Side-chain changes in a minibinder against a GCN5-related N-acetyltransferase

The target was a GCN5-related N-acetyltransferase from Lactobacillales.

Target sequence: MKISGTTYLETNRLFLRPLSVADAPQMFENWASDADSTHFLTWEPHNNLEDVWDNIKIRENKYLLDNFYDWGIVIKGTNTLIGTITVVHQDNRIKMFEIGYVIGKSWWGKGYLPEALDYIVNYLFHATDVRRIEAKCDIRNQQSKKVLEKCGFTFEGILRQRSYSNAGMSDSCMYSILRNESIKPLLEK

Starting binder: MEDEEPPTAEDLKEFSKAYKEFFKEMEKKRNPDNPSENLEAYLKGEKKLLEKFMKKLKKKRKKKRQ

Every structure and binding outcome described here was predicted by computation, and none was measured.

1. S16E+Y42W changed one position in each binder helix. Ser16 had rested against the target's Pro25, while Tyr42 had hydrogen-bonded to target Gln26 and touched Asn79. Predicted binding fell sharply, and the starting design remained the baseline. The mutant could not be placed reliably on the target. Losing the tyrosine hydroxyl or adding a charge beside Pro25 may have been responsible.

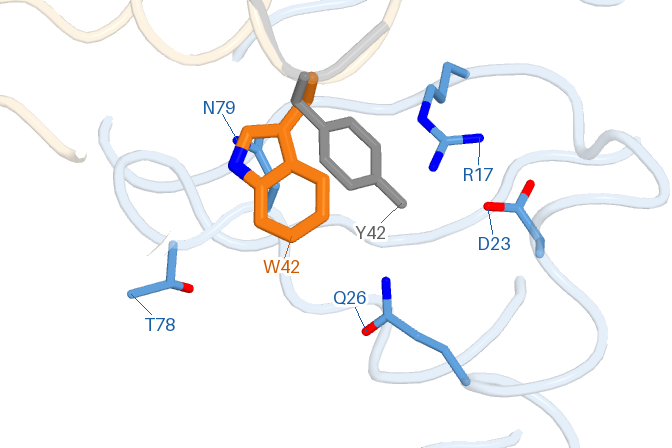
Y42W overlaid on the baseline pose near target Gln26 and Asn79, with the old side chain gray, the new one orange and target residues blue. In every panel, a dashed line is a polar contact in that particular model; the discussion ignores those that don't recur across predictions.

2. E46Q altered a second-helix glutamate that lay against target Ala22, close to the like-charged Asp23. Compared with the baseline, the predicted outcome was a gain, and the change was kept. Gln46 still touched Ala22 and now hydrogen-bonded to Asp23, although binder Phe15 lost contact with target Trp53. The neutral amide probably turned a repulsion into an attraction while preserving the side chain's shape.

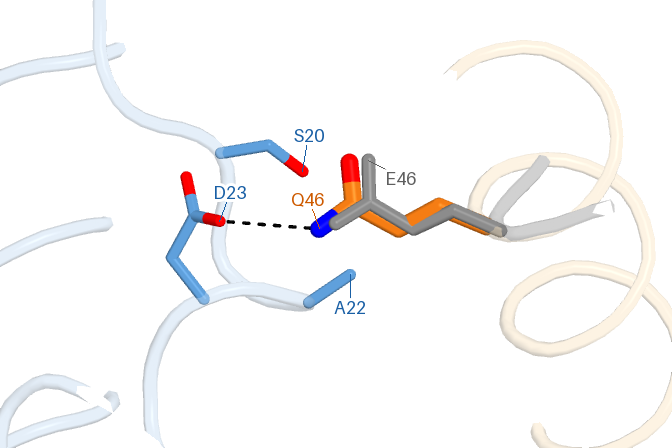
E46Q beside target Ser20, Ala22 and Asp23.

3. T8A+S16Y replaced binder Thr8, a loop residue that only grazed target Glu50, and Ser16, the neighbor of target Pro25. With both in place, the binder was expected to bind much worse. No dependable pose emerged. An aromatic ring may have been too bulky at position 16, but its effect could not be separated from that of Ala8.

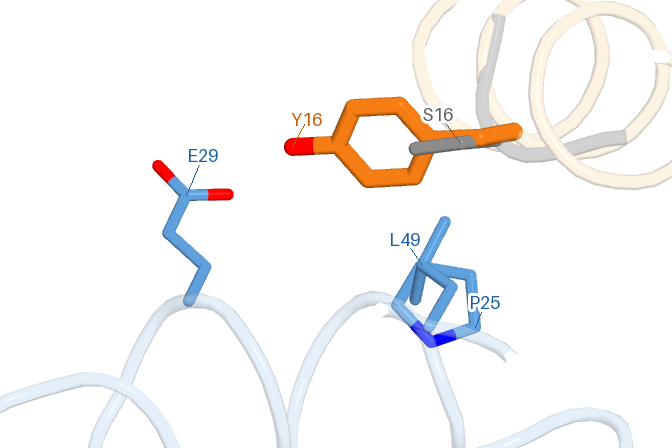
S16Y overlaid on the baseline pose near target Pro25, Glu29 and Leu49.

4. S16I changed only the serine facing target Pro25. The model indicated impaired binding. Ile16 kept that contact and also reached target Leu49, so touching more of the target was not enough. The contacts did not explain the loss, though a larger side chain might have disturbed how the helix sat.

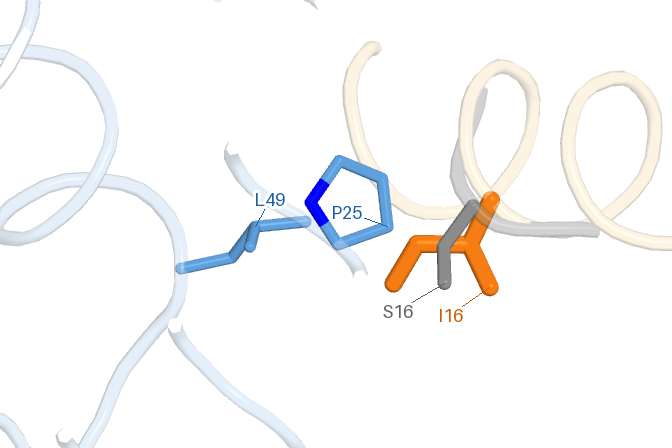
S16I with target Pro25 and Leu49.

5. L12A+F23Y changed two first-helix residues: Leu12, nestled among target Leu49, Glu50 and Trp53, and Phe23, which leaned on target Asn79. Relative to the baseline, the pair greatly lowered predicted affinity, and the binding mode became uncertain. Trimming leucine to alanine would plausibly leave a gap in the hydrophobic packing, although Tyr23 may also have contributed.

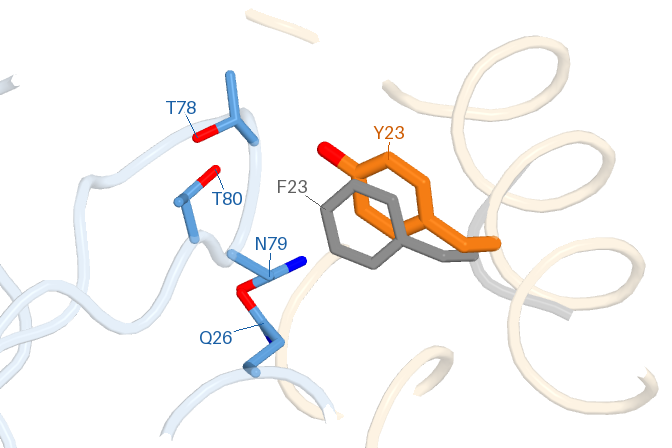
F23Y overlaid on the baseline pose near target Gln26, Thr78, Asn79 and Thr80.

6. S16M+Y42N revisited the binder's serine at target Pro25 and its tyrosine at target Gln26 and Asn79. Modelled binding was greatly reduced. Met16 spread across Pro25, Glu29 and Leu49, binder Lys20 formed a salt bridge with Glu29, and binder Phe15 regained Trp53. However, the short Asn42 touched only Asn79, and binder Gln46 no longer bonded to Asp23. The two lost hydrogen bonds may have outweighed all the additions.

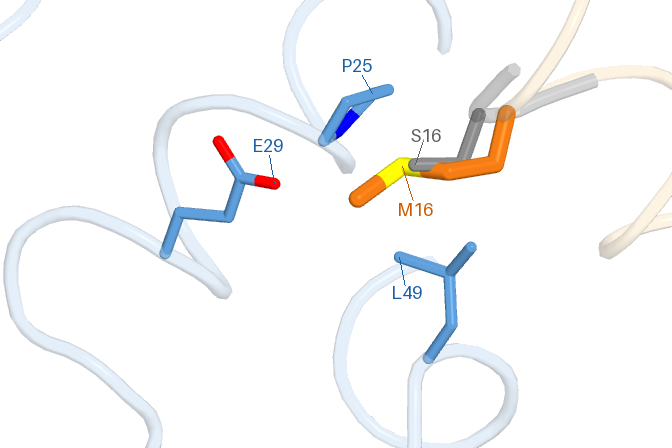
S16M with target Pro25, Glu29 and Leu49.

7. L39R+Q46M replaced binder Leu39, which sat against the target's Phe15, and Gln46, which touched target Ala22 and bonded to Asp23. The computed outcome was a large loss against the baseline, with no trustworthy pose. Methionine could not supply the amide's hydrogen bond, and the long, charged arginine may have fitted poorly in the leucine's place.

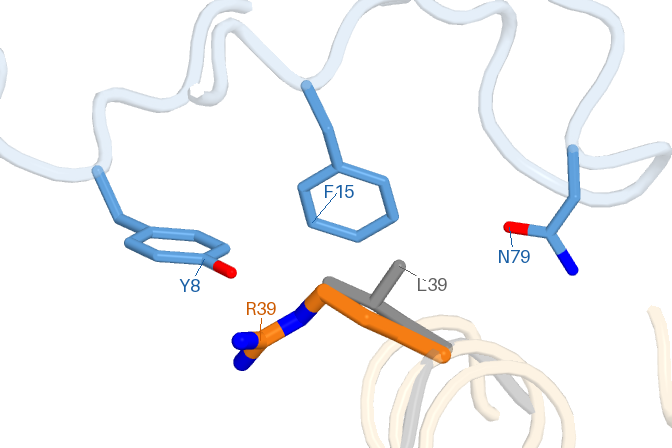
L39R overlaid on the baseline pose near target Tyr8, Phe15 and Asn79.

8. A9K lengthened a residue at the start of the binder's first helix, whose backbone hydrogen-bonded to target Glu50. With lysine there, the binder was predicted to bind far worse, and its position on the target was unresolved. A positive charge might seem a natural partner for glutamate, but the close backbone approach perhaps left room only for a small side chain.

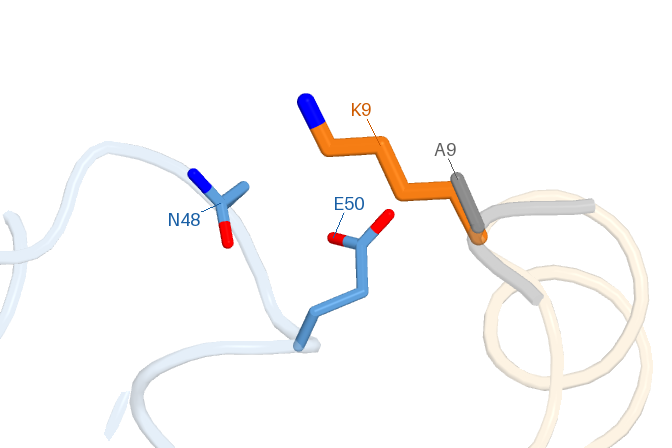
A9K overlaid on the baseline pose near target Asn48 and Glu50.

9. P35F+Q46F put aromatic rings in place of binder Pro35, which touched target Phe15 and Lys76, and Gln46, which met target Ala22 and Asp23. The prediction was severe impairment, without a reliable complex to inspect. Phe46 would have presented a bulky nonpolar ring to a carboxylate, a plausible cost, while the part played by Phe35 remained unknown.

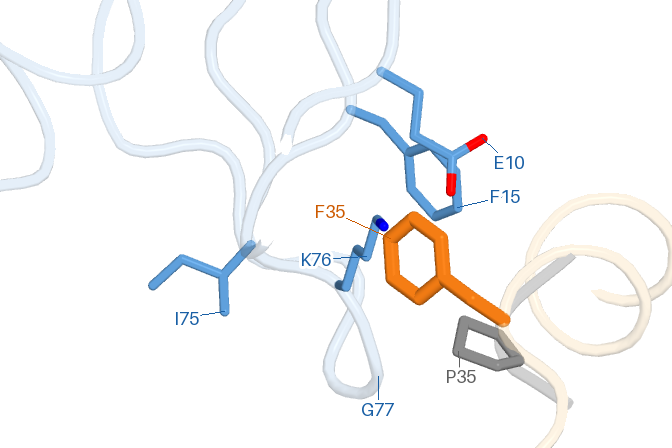
P35F overlaid on the baseline pose near target Phe15, Lys76 and Gly77.

10. F23R exchanged the binder's phenylalanine beside target Asn79 for arginine. This raised predicted affinity, and the mutant became the new baseline. Arg23 lay along target Gln26 and hydrogen-bonded to Gln26, Thr80 and the backbone of Asn79. This polar patch apparently suited a long side chain with several hydrogen-bond donors better than a ring with none.

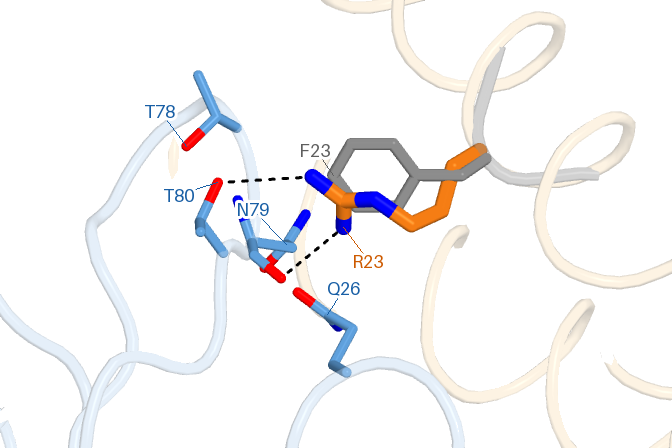
F23R among target Gln26, Thr78, Asn79 and Thr80.

11. F15W enlarged the binder's own Phe15, which covered target Ala22 and Pro25. Binding was reduced in the prediction. Trp15 retained both contacts and added a hydrogen bond to the Ala22 backbone, while binder Arg30 reached target Gly77. Binder Leu50, however, lost its contact with Ala22, suggesting that the larger ring disturbed the neighboring packing.

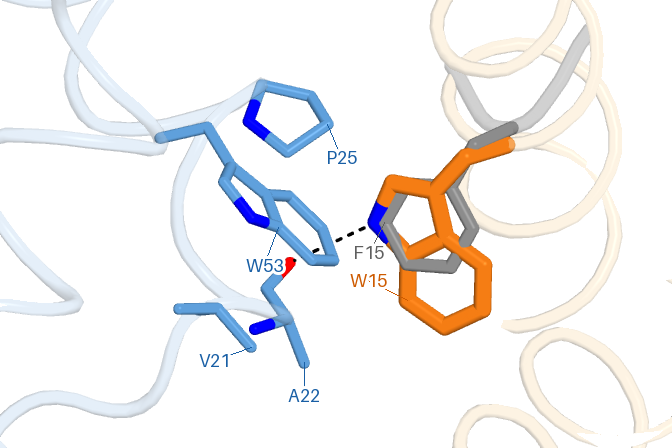
F15W with target Val21, Ala22, Pro25 and Trp53.

12. T8V+L43V substituted valine for binder Thr8, at the fringe of target Glu50, and for Leu43, which rested on target Tyr8 and Arg17. Against the baseline, the modelled result was a heavy loss. Val8 brushed Glu50 much as threonine had, but Val43 made no consistent contact with the target. The shorter reach at position 43 was the likelier cause, though neither change was tested alone.

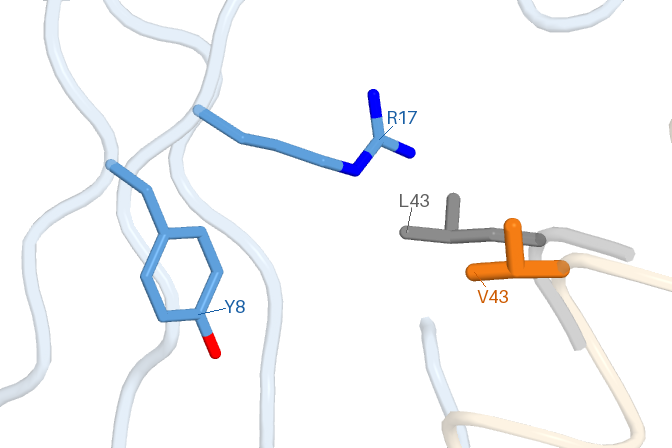
L43V near target Tyr8 and Arg17.

13. N38I+Y42Q changed binder Asn38, which skimmed target Gly77 and Asn79, and Tyr42, the partner of target Gln26 and Asn79. This mutant was expected to bind much more weakly. The Ile38 backbone bonded to Asn79, and binder Arg23 gained a bond to the Thr78 backbone. Yet Gln42 kept only the Asn79 contact, Arg23 stopped packing against Gln26, and binder Leu50 left Ala22. As in mutant 6, an amide seemed unable to stand in for the tyrosine.

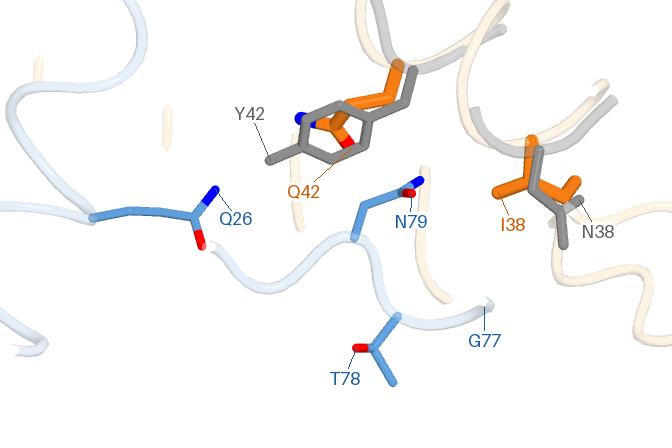
Y42Q and N38I near target Gln26, Gly77, Thr78 and Asn79.

14. P7W+P35S replaced two binder prolines: Pro7, in the loop against target Trp53, and Pro35, against target Phe15 and Lys76. The computed effect was a major impairment, and no convincing pose was found. Tryptophan may have crowded Trp53, or the loss of proline rigidity may have loosened the binder.

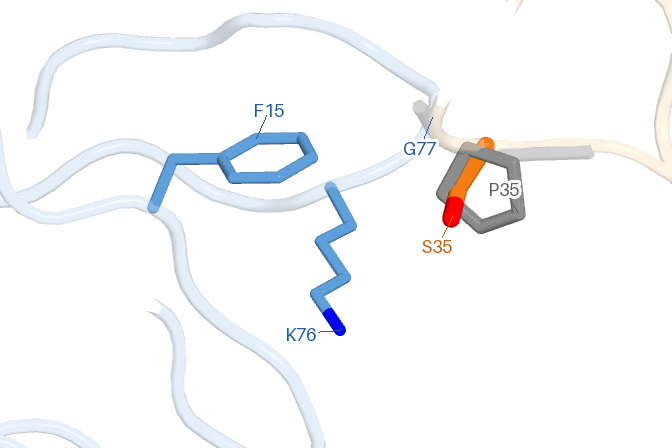
P35S near target Phe15, Lys76 and Gly77.

15. P35Y+L39N changed two binder residues one helical turn apart. Both had touched target Phe15, and Pro35 had also touched Lys76. The pair raised predicted affinity above the baseline and was carried forward. Tyr35 lay against Lys76 and Gly77, while Asn39 kept the Phe15 contact and hydrogen-bonded to Asn79. Binder Arg23 and Arg30 also gained bonds to the backbones of target Thr78 and Gly77, respectively. A fuller polar network around this target loop probably helped, though neither change could be credited alone.

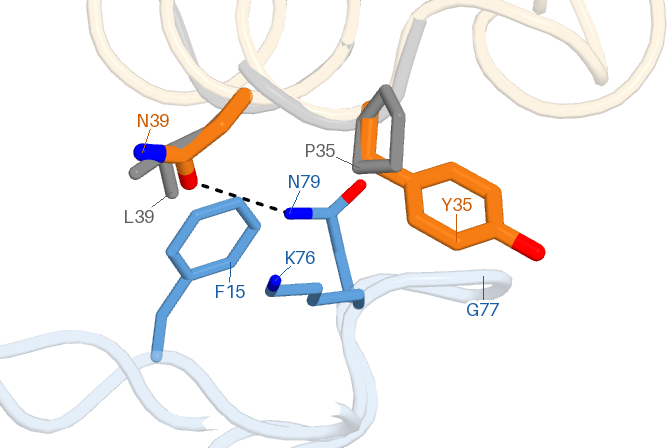
P35Y and L39N with target Phe15, Lys76, Gly77 and Asn79.

16. L50M altered the binder leucine that packed against target Val21, Ala22 and Trp53. Predicted binding declined. Met50 touched the same three residues, but binder Gln46, a turn away, lost its hydrogen bond to Asp23. The longer, more flexible side chain may have shifted the local fit enough to break that bond.

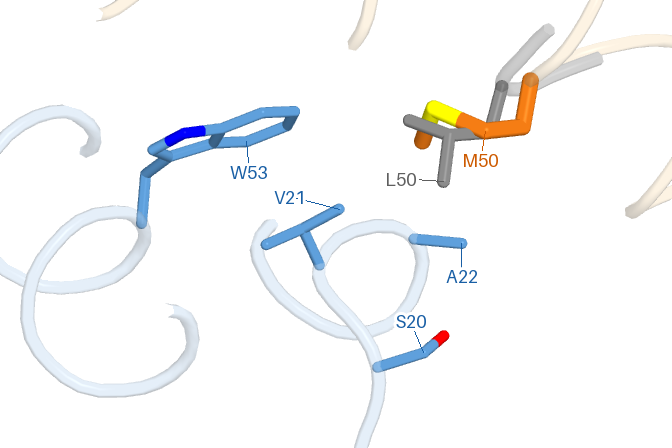
L50M with target Val21, Ala22 and Trp53.

17. Q46P placed proline where the binder's glutamine had touched target Ala22 and bonded to Asp23. The predicted outcome was a large loss relative to the baseline, with no well-defined binding mode. Proline had no donor to offer Asp23, and in the middle of a helix it was also likely to distort the backbone.

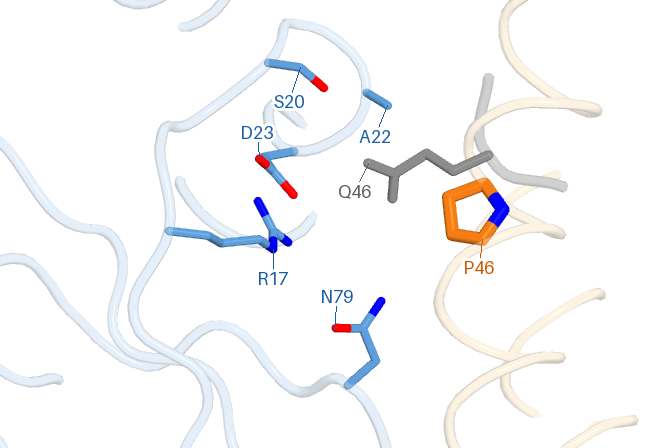
Q46P near target Ser20, Ala22 and Asp23.

18. T8V+Y42D replaced binder Thr8, in slight contact with target Glu50, and Tyr42, which spanned target Gln26 and Asn79. With these changes, the binder was predicted to bind far worse and could not be positioned with confidence. The short, charged aspartate was unlikely to reproduce the tyrosine's contacts, although Val8 could have shared the blame.

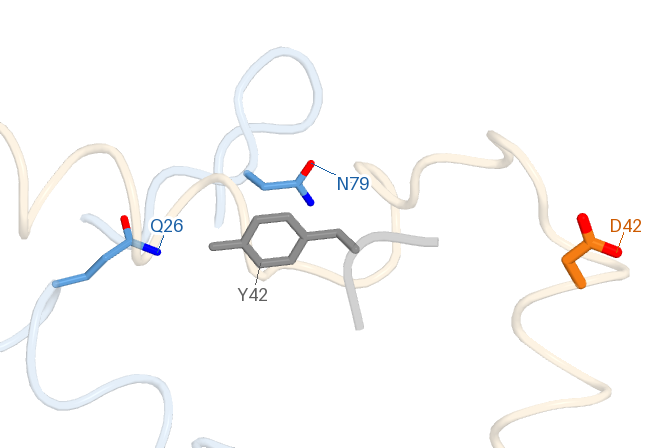
Y42D overlaid on the baseline pose near target Gln26 and Asn79.

The best design was mutant 15, which carried F23R+P35Y+L39N+E46Q. It was predicted to bind far better than the starting design, with a confidently modelled interface.

Final binder: MEDEEPPTAEDLKEFSKAYKEFRKEMEKKRNPDNYSENNEAYLKGQKKLLEKFMKKLKKKRKKKRQ

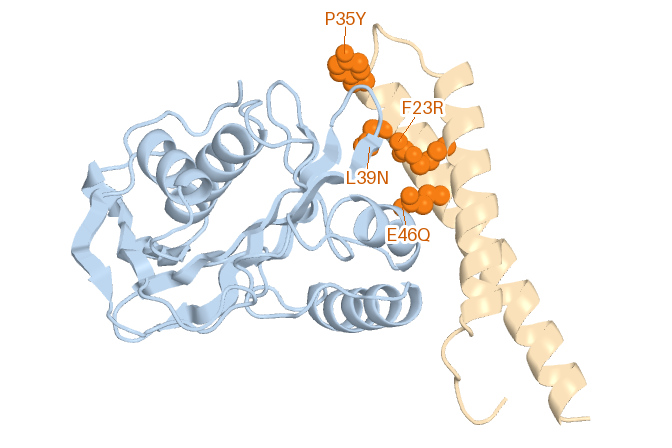
The final complex, with the target pale blue, the binder pale orange and the side chains that differ from the start shown as orange spheres.

On the target's polar surface, the predictions favored hydrogen-bonding side chains. Binder position 46 did best as glutamine, a neutral donor for target Asp23, rather than an acid or proline. Position 23 preferred arginine, which reached target Gln26 and the stretch from Thr78 to Thr80. Tyr35 and Asn39 were favored as a pair beside target Phe15 and the Lys76–Asn79 loop. Binder Tyr19 and Tyr42 both bonded to target Gln26, and every mutant lacking Tyr42 fared far worse, though each carried a second change.

On the hydrophobic patch formed by target Val21, Ala22, Pro25, Leu49 and Trp53, the predictions favored keeping the existing fit. Binder Pro7, Leu12, Phe15, Leu50, Phe53 and Met54 covered this patch, while Leu43 reached target Tyr8 and Arg17. The results argued against shortening Leu12 or Leu43, on the evidence of paired changes, and more directly against enlarging Ala9, Phe15 or Ser16 or swapping Leu50 for methionine. Extra contacts were not favored when they came at the expense of established packing or hydrogen bonds.